The nanobody in this tutorial covers a largely helical surface, rich in arginine and dotted with glutamates and hydrophobic side chains, on a putative PIN-family toxin from a toxin-antitoxin system of unclassified Candidatus Omnitrophota. None of these binders has been made or assayed; all structures and binding effects are computed.

Target sequence: MVRVFLDANVYFAGCYSAKGASALLLKLAVRKRLQVVASRLVLREAERNLHAKADRKALRVFHRFLETATPRILRTPSAKTLAAYETIIHPKDVPVLAAAVEAKVDYLVTLDRRHFFAPLVEARIKSPRILAPGDFLQEWLSR

Starting nanobody: EVQLVESGGGVVQPGGSLRLSCVASRISSGLLLAAWYRQTPGNQRDWLATILILGSTDYADSVKGRFTVSRDNAKNTVYLQMNSLRPEDTALYYCRDLFSGYWGQGTLVTVSS

Structure prediction before any mutation:
């Protein structure tokens, strides 16, 4: 089973619109075609953004996703682990990157092209594979 | 190893009220992501209400306006306030911690004359 860590912006995009790569990724997780791995921090951020910037329909999609896909919830990374990534990626993204690496997921999926696809991150992080949702689906479907 | 204990069920007349409690027995981060369900004999569990990490709530159409979910983080407790109870609300009521996936044992609500 492919294990995937989703950034908060993927949850937002997938719950906000029923169309697109993020929404399809969530549907695959609901159908148990892949295993989602999540941190409490990512899920909290997704709820905050949906509440602030979307509507009750999108929040209902999010709550249904949690009930049906049953993501594996990670423990918070240690301070030592977090510190290891502070020189690699923007501080706001350190918890996401650290959690995904520590969980040894196959993929980290994010819409944050500015920070997660920077040359330093690509040079230093060999696993997980870091992809945008569309690129992830292309790879997953080609398997 | 989270354990959930529901309580507050009982016998109540139509039009009456009950408040159910769901208490987590293990020390946690103080954040319980919970949903309430009910089950009648021979049927699957029906979703009723959910309270999310930041307190956003959602309800099944069958209970909207009559039931209210709330949370007390200091007590690791989630509540279901049930008002205007009807005979068809008679069921075994469960809470589920969505972080762990664990279910409580259930508490019985009987609405009868």
């Amino acid at each position: 089973m492919v294990r995937v860590f989703l950034d908060a912006n993927v949850y937002f995009a997938g719950c906000y619109s029923a169309k697109g790569a993020s929404a399809l990724l969530l549907k695959l997780a609901v159908r148990k075609r892949l295993q989602v791995v999540a941190s409490r921090l990512v899920l909290r951020e997704a709820e905050r953004n949906l509440h602030a910037k979307a509507d009750r329909k999108a929040l209902r999609v999010f709550h249904r996703f949690l009930e049906t896909a049953t993501p594996r919830i990670l423990r918070t990374p240690s301070a030592k682990t977090l510190a290891a990534y502070e020189t690699i990626i923007h501080p706001k993204d350190v918890p996401v990157l650290a959690a995904a690496v520590e969980a040894k997921v196959d993929y980290l999926v994010t819409l944050d092209r500015r920070h997660f696809f920077a040359p330093l991150v690509e040079a230093r992080i060999k696993s997980p594979r870091i992809l945008a949702p569309g690129d992830f689906l292309q790879e997953w479907l080609s398997r | 190893e989270v354990q959930l204990v529901e309580s507050g069920g009982g016998v109540v007349q139509p039009g009456g009220s009950l408040r159910l409690s769901c208490v987590a027995s293990r020390i946690s981060s103080g954040l319980l992501l919970a949903a309430w369900y009910r089950q009648t004999p021979g049927n699957q569990r029906d979703w009723l209400a959910t309270i999310l990490i930041l307190g956003s709530t959602d309800y099944a159409d069958s209970v909207k306006g009559r039931f209210t979910v709330s949370r007390d983080n200091a007590k690791n407790t989630v509540y279901l306030q049930m008002n205007s109870l009807r005979p068809e609300d008679t069921a075994l009521y469960y809470c589920r911690d969505l972080f762990s996936g664990y279910w409580g044992q259930g508490t019985l609500v009987t609405v009868s004359s």

Numbering is sequential along each chain, with no antibody scheme applied. Every substitution is in the binder, and each mutant is built on and compared with the working design, the best one up to that point.

What happens when S29D puts an acid in CDR1?

Result: The mutant comes out ahead in the prediction and becomes the working design. Ser29 only grazes the target's Arg40, whereas Asp29 lies against it and forms a salt bridge, the likely source of the gain. The binder's Leu52 also reaches target Leu66, and its Ser56 adds a hydrogen bond to target His63.

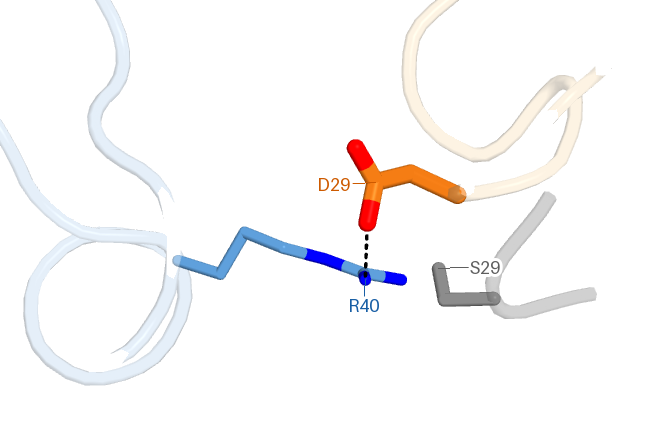
S29D beside target Arg40, with the old side chain gray, the new one orange and target residues blue. Here and below, any dashes link polar atoms that lie close in one sampled model; the description keeps to bonds found in a majority of the models.

How does CDR2 respond to S56A with D58E?

Result: The pair is predicted to diminish binding sharply. Ser56 hydrogen-bonds to target Glu47 and His63, while Asp58 touches His63 and forms a salt bridge with target Arg60. Alanine removes a hydroxyl and glutamate lengthens the acid, but no reliable complex emerges to show their contacts.

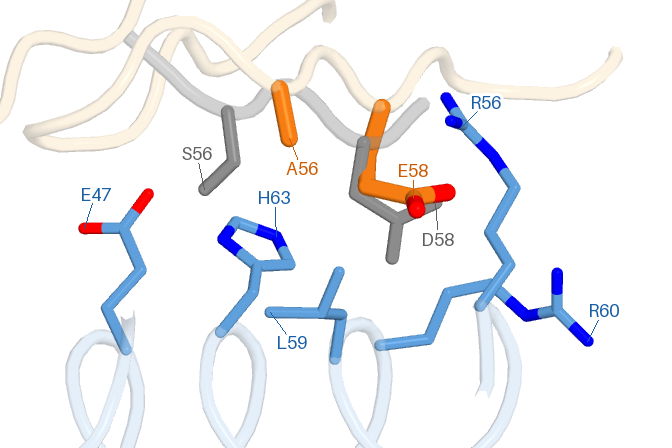
S56A and D58E near target Glu47, Arg60 and His63.

What do two glutamines bring, Y59Q in CDR2 and G101Q in CDR3?

Result: They are expected to enhance affinity greatly, and both enter the working design. Neither old residue holds a steady contact. Gln59 makes a backbone hydrogen bond to target Arg60 and Gln101 rests against target Thr70, though the credit cannot be divided between them.

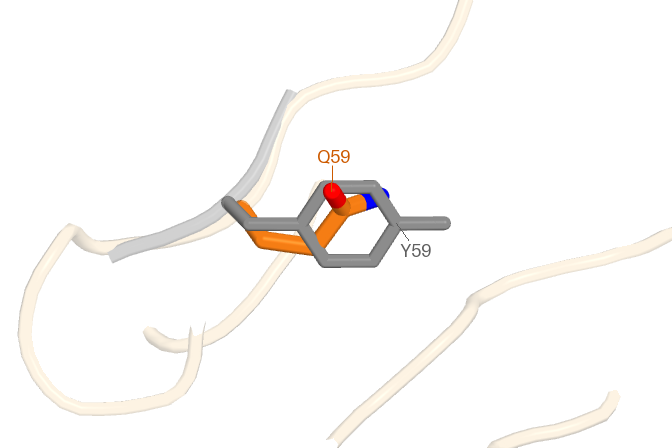
Y59Q, with no target residue near enough to be drawn.

How does another CDR1 acid, L32D, fare?

Result: It is far inferior by the score. Leu32 has no lasting target contact, and Asp32 gains a salt bridge to target Arg40. However, the binder's Leu52 loses target Phe62 and Leu66, amid other rearrangements. Leu32 may support the loops in a way a charged residue cannot.

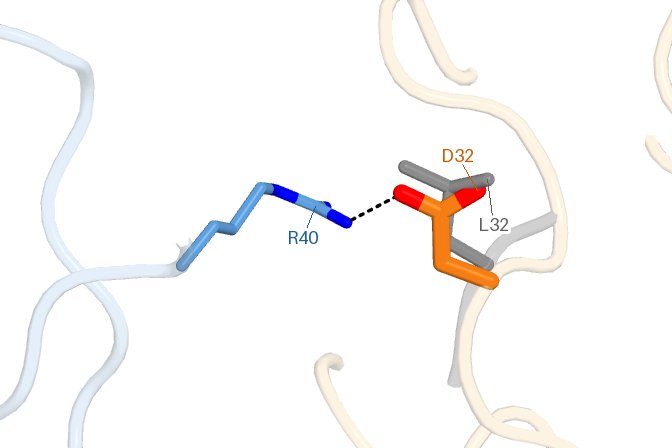
L32D beside target Arg40.

What follows from changing two CDR2 leucines with L52I and L54D?

Result: The mutant falls far behind in the prediction. Leu52 nestles against target Glu47, Phe62, His63 and Leu66, and Leu54 lies along target Arg44, Glu47 and Arg48. The new binding mode is uncertain; isoleucine's different branching or an acid close to Glu47 could be responsible.

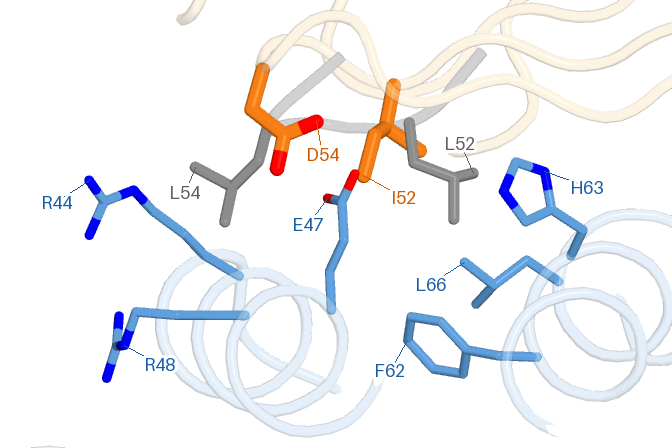
L52I and L54D, overlaid on the earlier pose, near target Arg44, Glu47, Arg48, Phe62, His63 and Leu66.

What about S28Y in CDR1 with T57D in CDR2?

Result: A large reduction in affinity is expected. Ser28 hydrogen-bonds to target Arg75, while Tyr28 merely leans on it. Thr57 brushes target Arg56 and His63, and Asp57 only His63. The lost hydrogen bond may matter, but neither substitution is isolated.

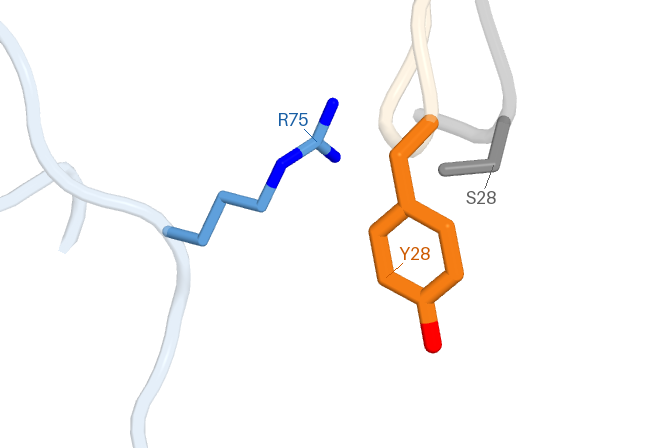
S28Y beside target Arg75.

What does D58E do alone?

Result: Binding is predicted to diminish steeply. Asp58 fits against target Arg60 and His63, whereas the Glu58 mutant cannot be placed reliably. Since the charge is unchanged, side-chain length probably matters here. This substitution could also account for the earlier result with S56A.

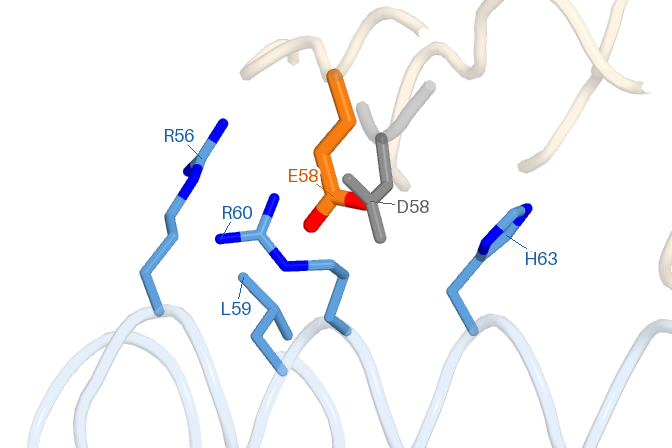
D58E near target Arg56, Leu59, Arg60 and His63.

How do I53F and D58N work together in CDR2?

Result: They come out far behind in the prediction. Phe53 keeps Ile53's contacts with target Arg40, Leu43, Arg44 and Glu47. Neutral Asn58 still touches target His63 but loses the Arg60 salt bridge, and the binder shifts position. The missing charge is a plausible cause, as is the bulkier ring.

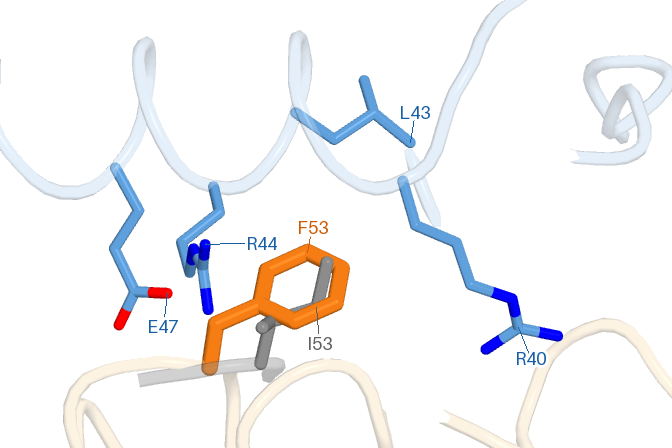
I53F among target Arg40, Leu43, Arg44 and Glu47.

What is the effect of L54F with S56P?

Result: By the score, this mutant is greatly inferior. Leu54 and Ser56 both hold target Glu47 through backbone hydrogen bonds. Phenylalanine adds bulk, and proline has neither a hydroxyl nor a backbone NH to donate. With no dependable model of the complex, these remain possible explanations.

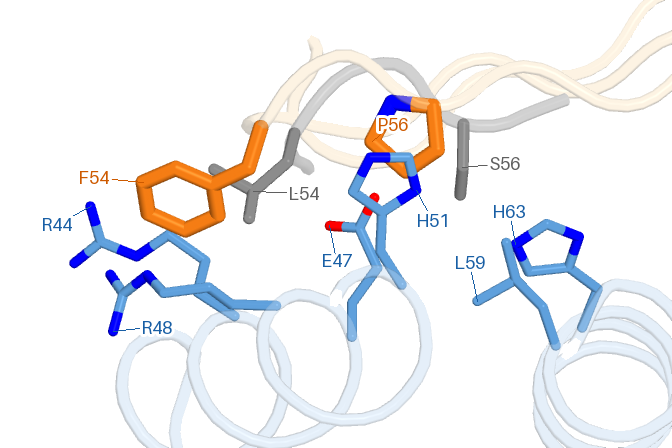
L54F and S56P near target Arg44, Glu47, Arg48 and His63.

What if two side chains shrink, through L54A and Q101G?

Result: Affinity is expected to drop substantially. Ala54 retains the backbone hydrogen bond to target Glu47 but cannot reach Arg44 or Arg48 as leucine does. Gly101 gives up target Thr70. Both changes remove contact surface, so either may contribute.

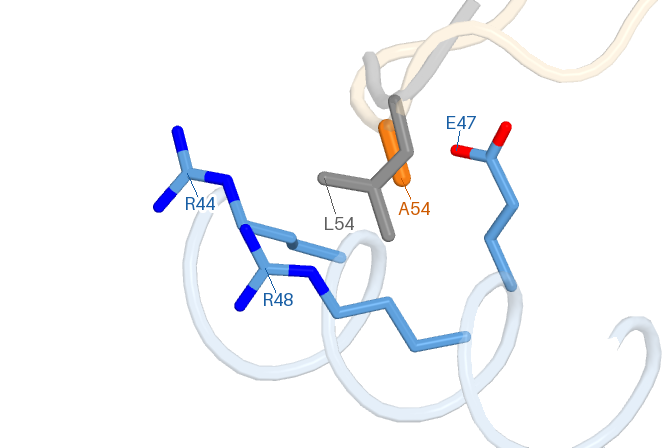
L54A near target Arg44, Glu47 and Arg48.

What does R96H change at the base of CDR3?

Result: It is predicted to diminish binding markedly. Arg96 hydrogen-bonds to the backbone of target Glu67, while His96 makes no stable contact. Shorter and mostly uncharged, histidine probably lacks the reach and charge that suit this acidic spot.

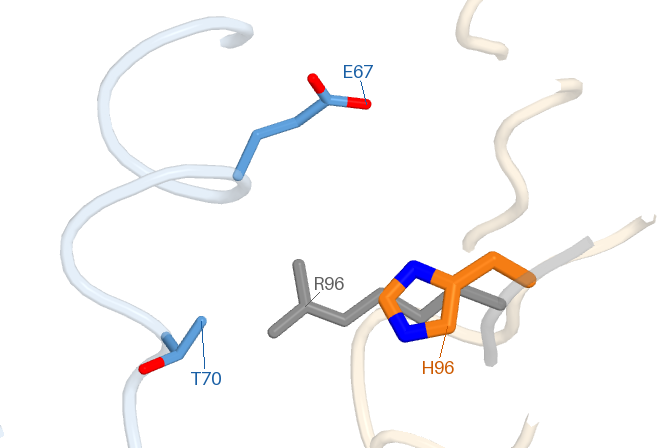
R96H near target Glu67 and Thr70.

How does the CDR2 turn take L54H and G55R?

Result: The prediction puts this mutant far behind. Gly55, like Leu54, makes a backbone hydrogen bond to target Glu47, and the mutant yields no trustworthy arrangement to compare. The turn may need glycine's flexibility, or the new side chains may sit poorly beside target Arg44 and Arg48.

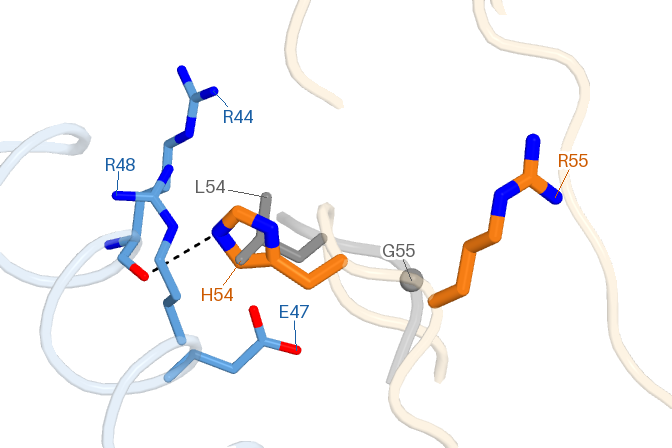
L54H and G55R near target Arg44, Glu47 and Arg48.

What happens with F99R in CDR3?

Result: It is expected to reduce affinity severely. Phe99 lies against target Arg40 and Ile73. Arg99 keeps Ile73 but brings a positive charge close to Arg40, suggesting repulsion. The binder's Leu52 also loses target Leu66, and its Ser56 loses the hydrogen bond to target His63.

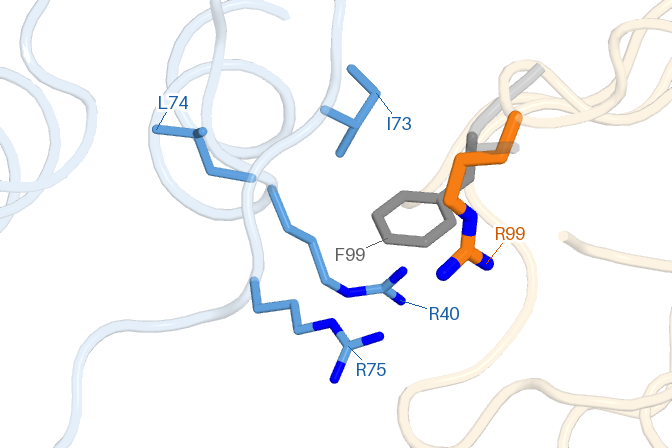
F99R near target Arg40, Ile73 and Arg75.

Where do I53N and F99Y leave the design?

Result: The mutant is inferior by the score, and by a wide margin. Asn53 keeps the backbone hydrogen bond to target Glu47 but loses Ile53's fit against Arg40, Leu43 and Arg44. Tyr99 stays on target Ile73 and trades Arg40 for Pro71. Lost hydrophobic contact at binder position 53 is a reasonable, unproven explanation.

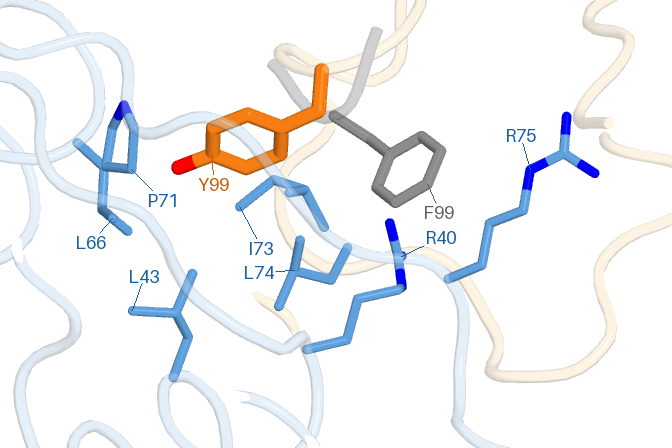
F99Y near target Arg40, Pro71 and Ile73.

What comes of the larger CDR2 side chains in S56L and D58Y?

Result: Predicted binding diminishes greatly. Leucine cannot supply Ser56's side-chain hydrogen bonds at target Glu47 and His63, and tyrosine cannot form Asp58's salt bridge to target Arg60. Crowding is also possible, but the modelled complex is too uncertain to tell.

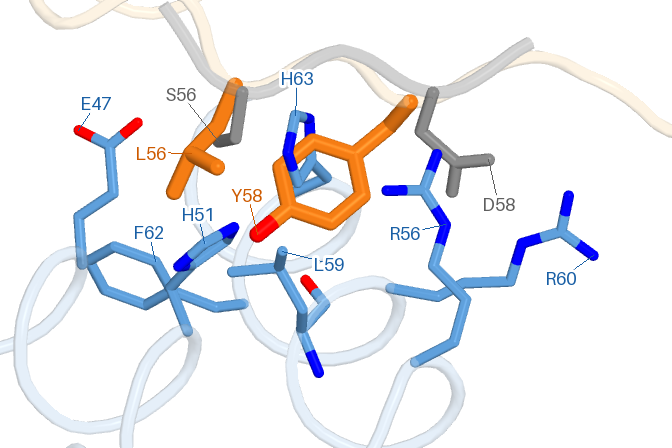
S56L and D58Y, overlaid on the earlier pose, near target Glu47, Arg60 and His63.

What does L54F do by itself?

Result: It lands far behind in the prediction, with no convincing placement on the target. Leu54 fits along target Arg44, Glu47 and Arg48, where a rigid ring may not, so hydrophobicity alone seems insufficient. Proline therefore need not explain the earlier L54F and S56P result.

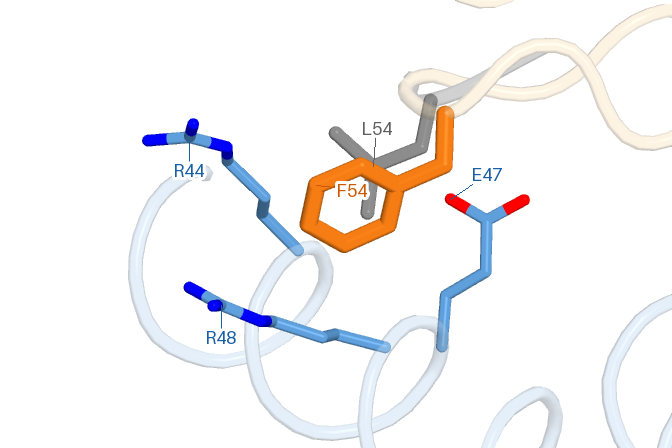
L54F near target Arg44, Glu47 and Arg48.

How do F99A and S100T affect CDR3?

Result: Together they are predicted to boost binding, and both join the working design. Ala99 keeps target Ile73 but lets go of Arg40, while neither Ser100 nor Thr100 touches the target steadily. The contacts do not explain the gain, and it cannot be assigned to either substitution.

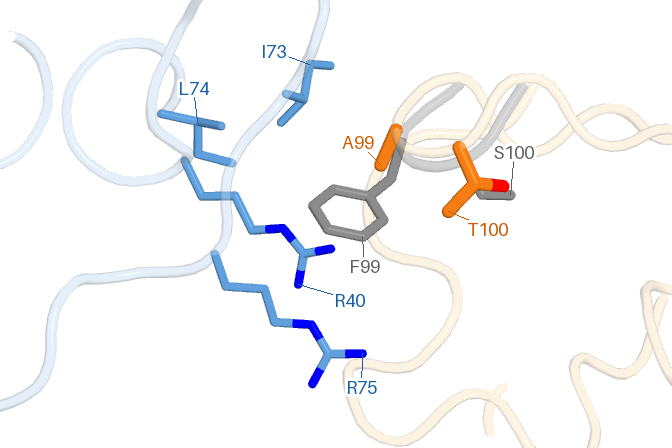
F99A and S100T near target Arg40, Ile73 and Arg75.

This working design is the best overall. It carries S29D, Y59Q, F99A, S100T and G101Q, has a confidently modelled interface, and comes out far ahead of the starting nanobody in the prediction.

Final sequence: EVQLVESGGGVVQPGGSLRLSCVASRISDGLLLAAWYRQTPGNQRDWLATILILGSTDQADSVKGRFTVSRDNAKNTVYLQMNSLRPEDTALYYCRDLATQYWGQGTLVTVSS

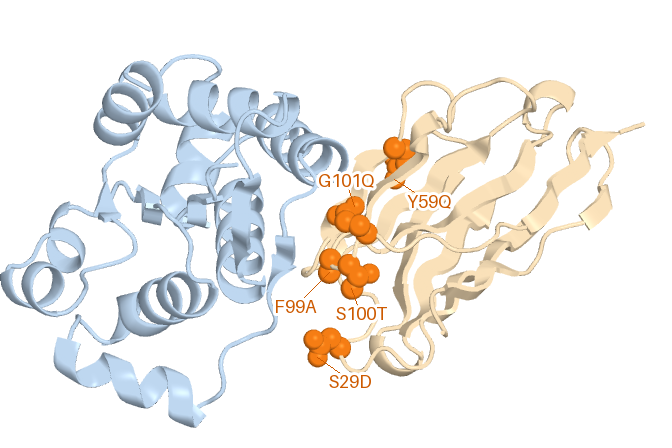
The final complex, with the target pale blue, the binder pale orange and side chains that differ from the start as orange spheres.

For this target, the predictions favor a closely fitted CDR2. The binder's aliphatic Leu52, Ile53 and Leu54 cover the helices around target Leu43, Arg44, Phe62 and Leu66, while the backbone of binder residues 53 to 56 and the Ser56 hydroxyl hold target Glu47. Around this core, they favor well-placed complementary charges: binder Asp58 at target Arg60, binder Asp29 at target Arg40 and Arg75, and binder Arg96 at target Glu67. With less certainty, since these changed in pairs, they favor binder Ser28 for hydrogen bonding, glutamines at 59 and 101, and a small Ala99 alongside Thr100.

The predictions argue against a longer acid at binder position 58, an aromatic ring at 54, histidine at 96 and a positive charge at 99. They also disfavor Asp32, whose new salt bridge comes with lost hydrophobic contacts elsewhere.